# Designing a nanobody against a Paenibacillus stalk domain-containing protein

The target is a stalk domain-containing protein from Paenibacillus.

Target sequence: MSCVTPVSKQLFVPAKAAFEAKGAKFSADTKVITVTKGSNKLEFPVYKSIATLNGKHSTLNGVIVFNGIDYFVPQQAIDLIQ

Starting nanobody, numbered sequentially along the chain: QVQLQESGGGLVQPGGSLRLSCAASGSISRFSMMGWYRQDPGKGRELVALIYSNGRLKYAGSVKGRFTISRDNAKNTVYLEMSSLKPEDTAVYYCNAFLRISPNEMLAFWGQGTQVTVSS

In silico complex, binder last:
Amino acid sequence: MSCVTPVSKQLFVPAKAAFEAKGAKFSADTKVITVTKGSNKLEFPVYKSIATLNGKHSTLNGVIVFNGIDYFVPQQAIDLIQ
Amino acid sequence: QVQLQESGGGLVQPGGSLRLSCAASGSISRFSMMGWYRQDPGKGRELVALIYSNGRLKYAGSVKGRFTISRDNAKNTVYLEMSSLKPEDTAVYYCNAFLRISPNEMLAFWGQGTQVTVSS
Repeated sequence: MSCVTPVSKQLFVPAKAAFEAKGAKFSADTKVITVTKGSNKLEFPVYKSIATLNGKHSTLNGVIVFNGIDYFVPQQAIDLIQ
Repeated sequence: QVQLQESGGGLVQPGGSLRLSCAASGSISRFSMMGWYRQDPGKGRELVALIYSNGRLKYAGSVKGRFTISRDNAKNTVYLEMSSLKPEDTAVYYCNAFLRISPNEMLAFWGQGTQVTVSS
């Protein structure tokens, strides 16, 4: 029996509220979300599935999006900052 | 639960055209946004075109004027009409949809991808 690849479903959360709940400072423009906490700087280009933490790149399992009101990120992105 | 199936990819010469289709297993009117993303080898995915539930559109700057996104709610299908294709458009193209499940939560769904190759 051929394997059917399951449709990926991922939880996305509002970035500002989620990062601020972790004590981080949040800012965003049409091109990038920036999150800072202590000496750590996390950047997410909007509409891409990449992140940088202090200049080091990683790949996210979902794409950063704007829904017209809030920026949404995959849950994985929230976990990148302590 | 939600299945998205892309079709229409292939090999085309520079300046050529292709039409991608994304058929959903259910009503697409329930999604807050649907769209197309693409991925170069070794890189993350990036937006190509997006259609919101209210009909607003967004395009990546690199495809504006060349690509058109549209939807047909009766067929539960979203399309990407690609024209004036360039070698830089070579990528795997993924259909995506977002379902709002609460004021603070959305679920994202992805198709398996379809290869578009523009020979130089």

All structures and binding outcomes here are computational predictions, and none has been measured.

## 1. F98G + L107I

This candidate is predicted to impair binding severely. In the starting nanobody's CDR3, Phe98 rests against target Phe12 and Val65, and Leu107 against target Leu11. Glycine removes an aromatic ring from this hydrophobic patch, but the mutant cannot be placed reliably on the target, so its contacts are unknown.

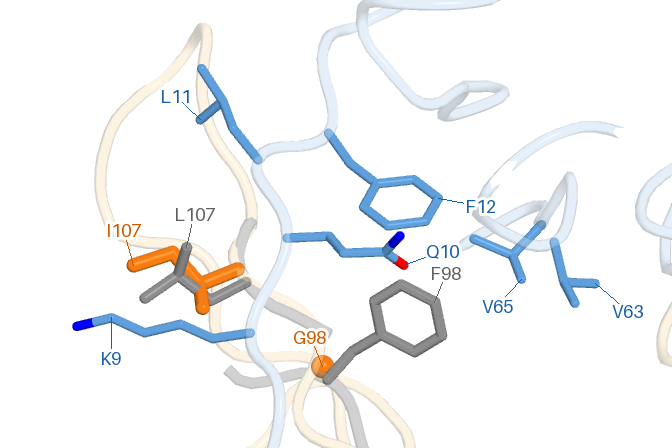
F98G + L107I near target Leu11, Phe12 and Val65, with old side chains gray, new ones orange and target residues blue. In every panel, a dashed line is a polar contact in that particular model; the discussion ignores those that don't recur across predictions.

## 2. F98W + N104F

The modelled interaction gets weaker. Both CDR3 positions keep their target partners: Phe12 and Val65 for Trp98, Pro14 for Phe104. Framework Trp110, however, loses its hydrogen bond to target Gln10, perhaps because the larger rings shift the loop.

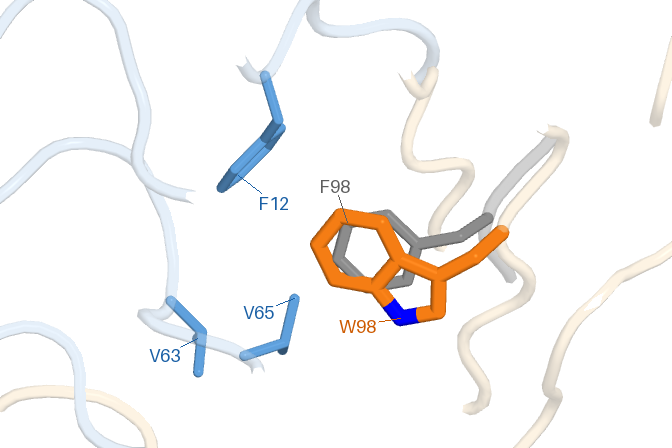
F98W beside target Phe12, Val63 and Val65.

## 3. F98Y + E105T

These mutations are predicted to be damaging. Binder Tyr98 still meets target Phe12 and Val65, but brings a hydroxyl into nonpolar surroundings. In CDR3, Glu105 lies against target Leu11, which the shorter threonine only grazes. Either change could outweigh a new contact between binder Met106 and target Phe12.

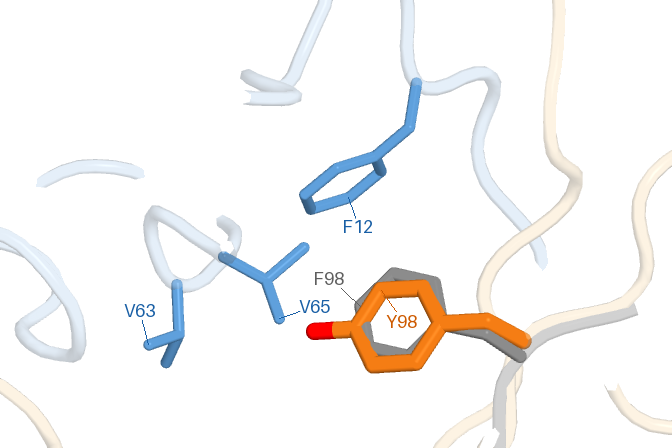
F98Y beside target Phe12, Val63 and Val65.

## 4. E105R + A108G

This pair is predicted to improve binding. Binder Arg105 reverses the charge while keeping the contact with target Leu11. In CDR3, Gly108 gives up alanine's contact with target Phe12 but retains the backbone hydrogen bond to Gln10 on the same strand. The contacts do not explain the gain. Both mutations carry forward in the new incumbent.

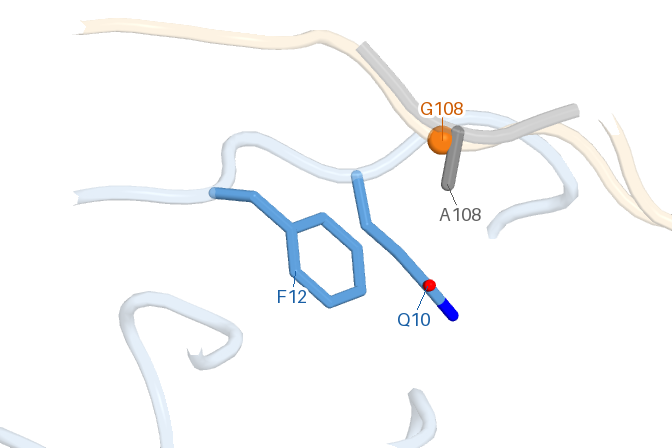
A108G beside target Gln10 and Phe12.

## 5. P103L + L107P

The modelled interaction becomes much weaker. Binder Leu107 lies along target Lys9 and Leu11, whereas proline only brushes Lys9 and Gln10 and may distort the neighboring backbone pairing. CDR3 position 103, previously without a stable partner, gains only faint contacts, while binder Asn104 loses its hold on target Pro14.

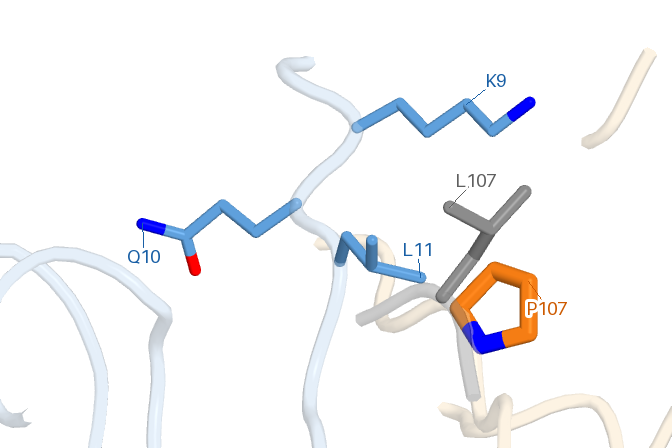
L107P beside target Lys9, Gln10 and Leu11.

## 6. K58F + N104W

Predicted binding is essentially unchanged, and the incumbent stays. In CDR2, Phe58 meets target Tyr47 as lysine did, while Trp104 in CDR3 only skims target Pro14 and its neighbors. Gains and losses elsewhere may cancel: binder Met106 reaches target Phe12, for example, but binder Tyr52 loses its hydrogen bond to Tyr47.

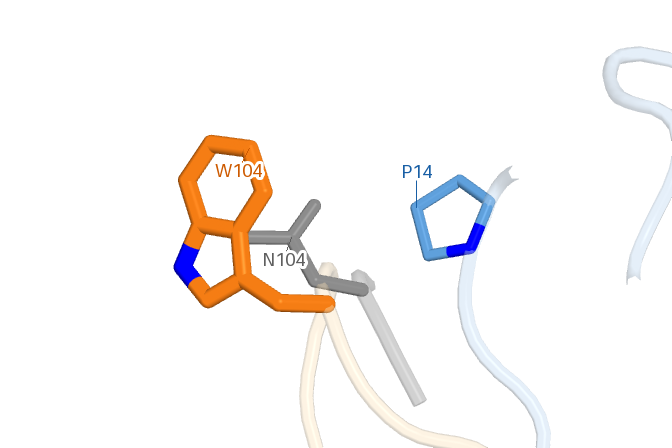
N104W near target Pro14.

## 7. S32E + M106H

The combination is predicted to be advantageous. In CDR1, serine has no steady partner, but the longer Glu32 hydrogen-bonds to target Asn67. In CDR3, His106 keeps methionine's backbone bond to target Phe12 and its contact with Phe72, and now also lies against Phe12, plausibly helped by its flat ring. Binder Phe98 reaches Phe72 too. Either mutation may contribute, and both join the incumbent.

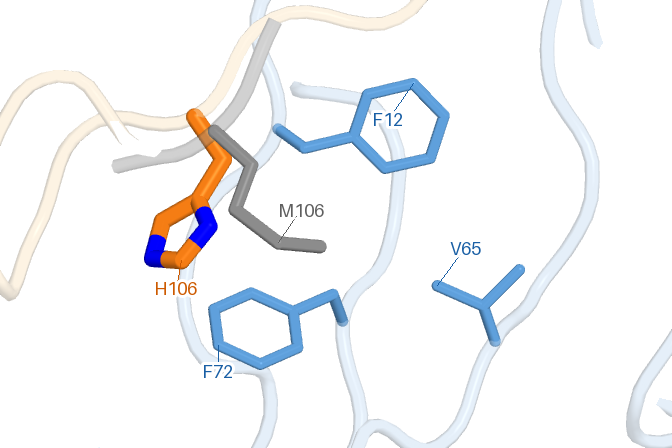
M106H among target Phe12, Val65 and Phe72.

## 8. P103L + N104L

These mutations are predicted to be tolerated, without displacing the incumbent. Both CDR3 positions merely brush the target around Pro14, before and after, so the added hydrophobicity apparently finds little to bury. This also points to Pro107 as the likelier problem in candidate 5.

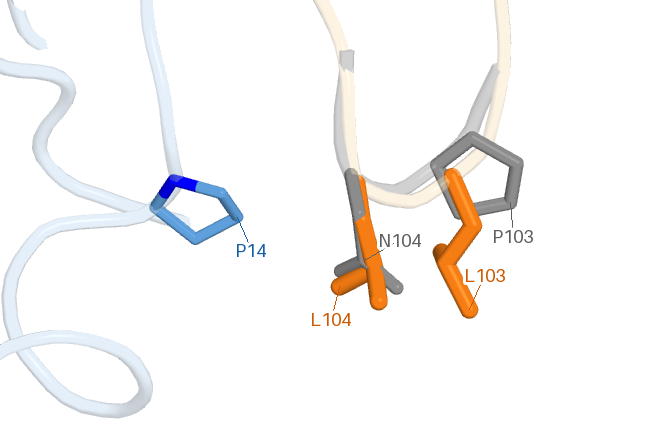
P103L + N104L near target Pro14.

## 9. E32H + R56N

This candidate is predicted to impair binding greatly. Binder His32 replaces glutamate's hydrogen bond to target Asn67 with a glancing contact. CDR2 position 56 has no steady partner as either arginine or asparagine, making position 32 the more visible suspect, although an indirect effect remains possible.

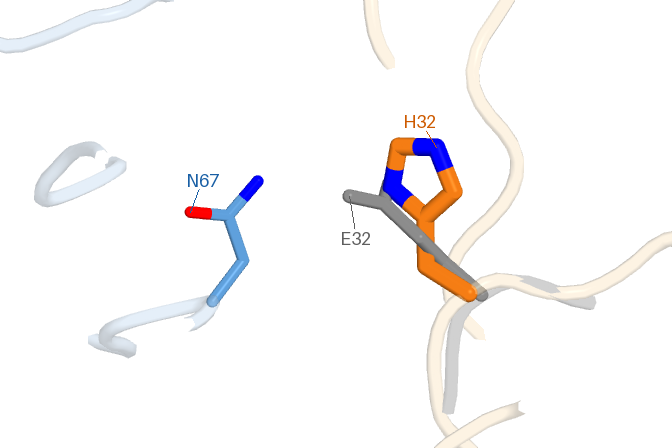
E32H beside target Asn67.

## 10. N104L + G108W

The modelled interaction weakens sharply. Binder Leu104 settles against target Pro14, and Trp108 keeps the backbone bond to Gln10 while adding contacts with Phe12, Gly62 and Val63. Yet framework Trp110 loses its hydrogen bond to the target's Asn61 backbone, and framework Glu46 leaves target Lys48. Since N104L was tolerated in candidate 8, crowding at position 108 is the likelier cause.

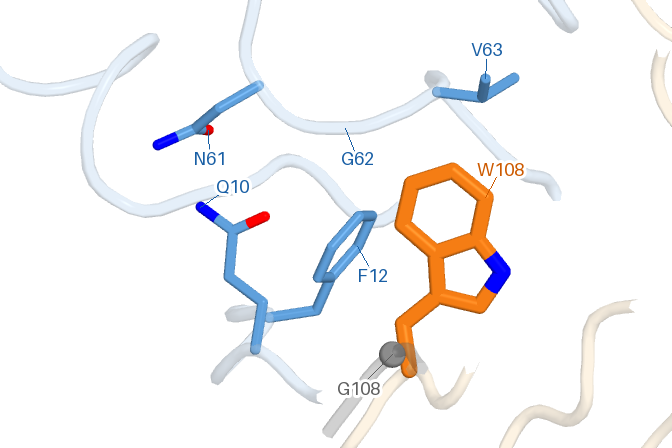
G108W among target Gln10, Phe12, Asn61, Gly62 and Val63.

## 11. N104A + G108F

These mutations are predicted to be highly damaging. Binder Ala104 stays as peripheral as asparagine. Phe108 keeps its backbone bond and reaches target Phe12 and Val65, but binder Trp110 again loses its bond to Asn61. A ring at position 108 seems to make contacts at its neighbor's expense.

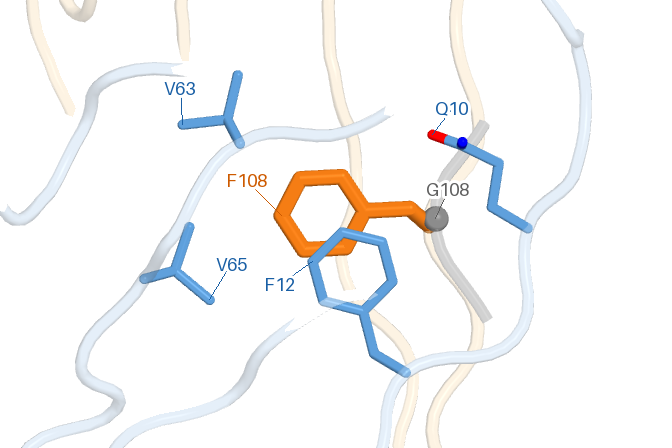
G108F among target Gln10, Phe12, Val63 and Val65.

## 12. F98R + L107F

The modelled interaction holds about level, so the incumbent remains. Binder Arg98 loses target Phe72, but its long chain still lies against Phe12 and Val65, and it hydrogen-bonds to the Val63 backbone. Binder Phe107 adds target Lys9 to leucine's contact with Leu11. These gains may offset lost contacts with target Tyr47 and Lys48.

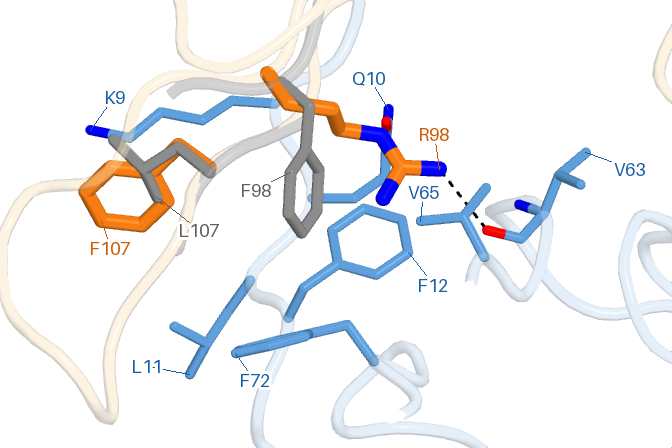
F98R + L107F near target Lys9, Leu11, Phe12, Val63, Val65 and Phe72.

## 13. Y52R + I101E

The modelled interaction gets stronger. In CDR2, Arg52 preserves tyrosine's hydrogen bonds to target Tyr47 and the Phe66 backbone, though not its contact with Asn67. CDR3 position 101 has no steady partner before or after. The benefit may come through the framework, where Tyr37 gains target Tyr47 and Glu46 forms a salt bridge with Lys48, although binder Arg105 now approaches the similarly charged target Lys9. Both mutations enter the incumbent.

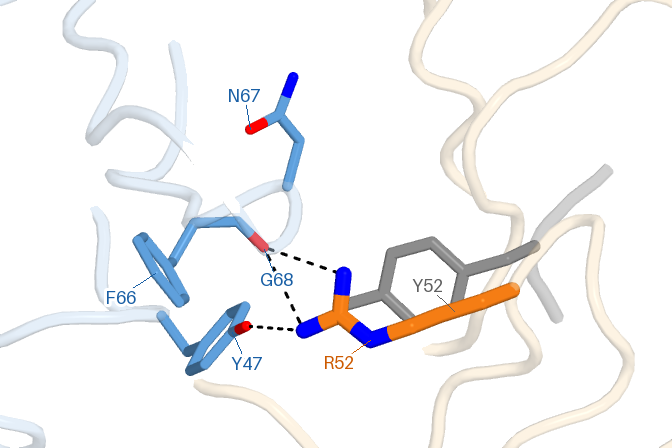
Y52R beside target Tyr47, Phe66 and Asn67.

## 14. L50V + H106R

This pair is predicted to impair binding. Shortening Leu50 to valine in CDR2 removes its contact with target Tyr47. Binder Arg106 retains the backbone bond to target Phe12 and still meets Phe72, but loses histidine's close fit against Phe12. Either loss could matter.

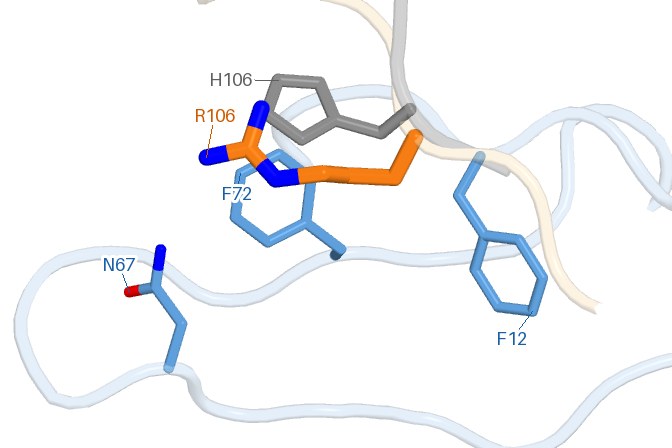
H106R among target Phe12, Asn67 and Phe72.

## 15. E32Q + F98I

Predicted binding falls steeply. Binder position 32 now only grazes target Asn67, as either glutamate or glutamine. The clearer change is at binder Ile98, which keeps target Phe12 but loses Val65 and Phe72, suggesting that a short, branched side chain cannot span the patch. Binder Tyr37 also loses target Tyr47.

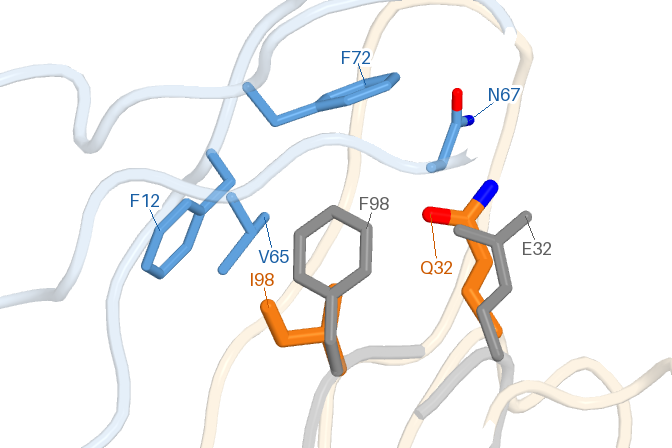
E32Q + F98I near target Phe12, Val65, Asn67 and Phe72.

## 16. F98W + R105K

The candidate is predicted to be damaging. Binder Trp98 keeps phenylalanine's partners and adds target Asn67. Binder Lys105 no longer sits close to target Lys9, but nearly loses arginine's contact with Leu11. That loss may be responsible, though tryptophan also accompanied a decline in candidate 2.

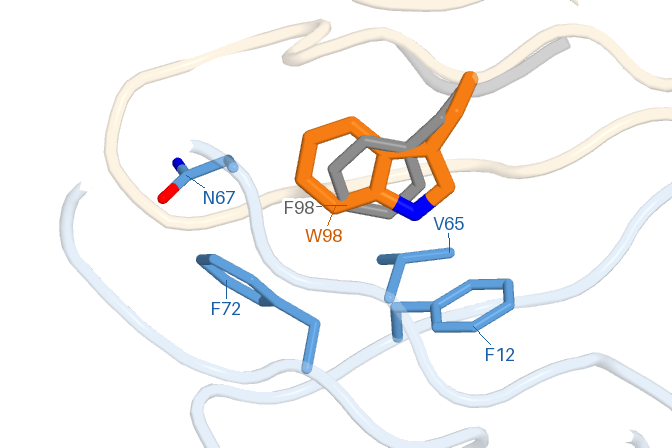
F98W among target Phe12, Val65, Asn67 and Phe72.

## 17. R52T + H106M

The modelled interaction becomes far weaker. Binder Thr52, probably too short, loses the hydrogen bonds to target Tyr47 and Phe66. Restoring binder Met106 preserves the backbone pairing but gives up the snug contact with target Phe12. Binder Tyr37 and Phe98 also lose target Tyr47 and Phe72, respectively.

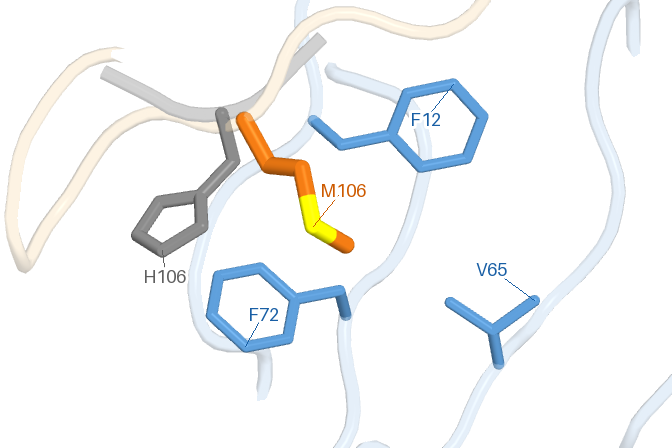
H106M among target Phe12, Val65 and Phe72.

## What the predictions favor

The best design is candidate 13, carrying S32E + Y52R + I101E + E105R + M106H + A108G. Its interface is confidently modelled, and it is predicted to bind far better than the starting nanobody.

Final sequence: QVQLQESGGGLVQPGGSLRLSCAASGSISRFEMMGWYRQDPGKGRELVALIRSNGRLKYAGSVKGRFTISRDNAKNTVYLEMSSLKPEDTAVYYCNAFLRESPNRHLGFWGQGTQVTVSS

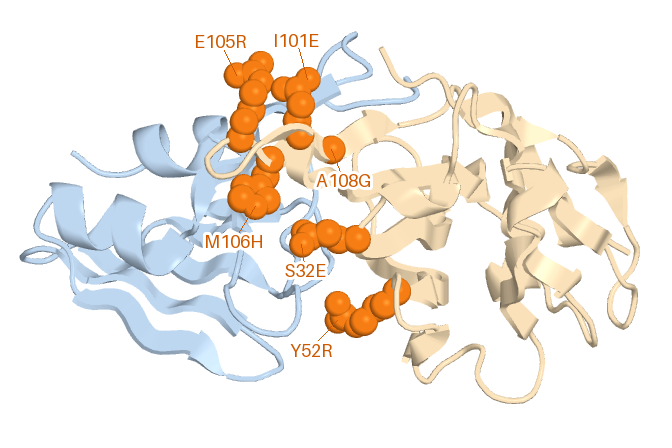
The final complex, with the target pale blue, the binder pale orange and mutated side chains as orange spheres.

Because mutations came in pairs, individual preferences are inferences. The predictions favor a CDR3 whose backbone pairs with target Gln10 and Phe12 through positions 108 and 106. Glycine suits 108, apparently leaving room for Trp110, and histidine suits 106, against target Phe12 and Phe72. Binder position 98 needs reach across target Phe12 and Val65: phenylalanine serves well, and arginine is tolerated alongside Phe107. Target Leu11 favors the long nonpolar surfaces of binder Arg105 and Leu107.

Around the target's Tyr47 loop, the predictions favor a long hydrogen-bonding side chain at binder position 52, supported by Tyr37 and Leu50, with Glu46 opposite target Lys48 and the backbone bonds of Arg45 and Leu47 intact. Glutamate is worth keeping at binder position 32, although its bond to target Asn67 does not persist.

The binder changes to avoid are aromatic rings at 108, proline at 107, short side chains at 52 or 98, and probably tryptophan or tyrosine at 98. Extra hydrophobicity at 103 and 104 brings no predicted benefit.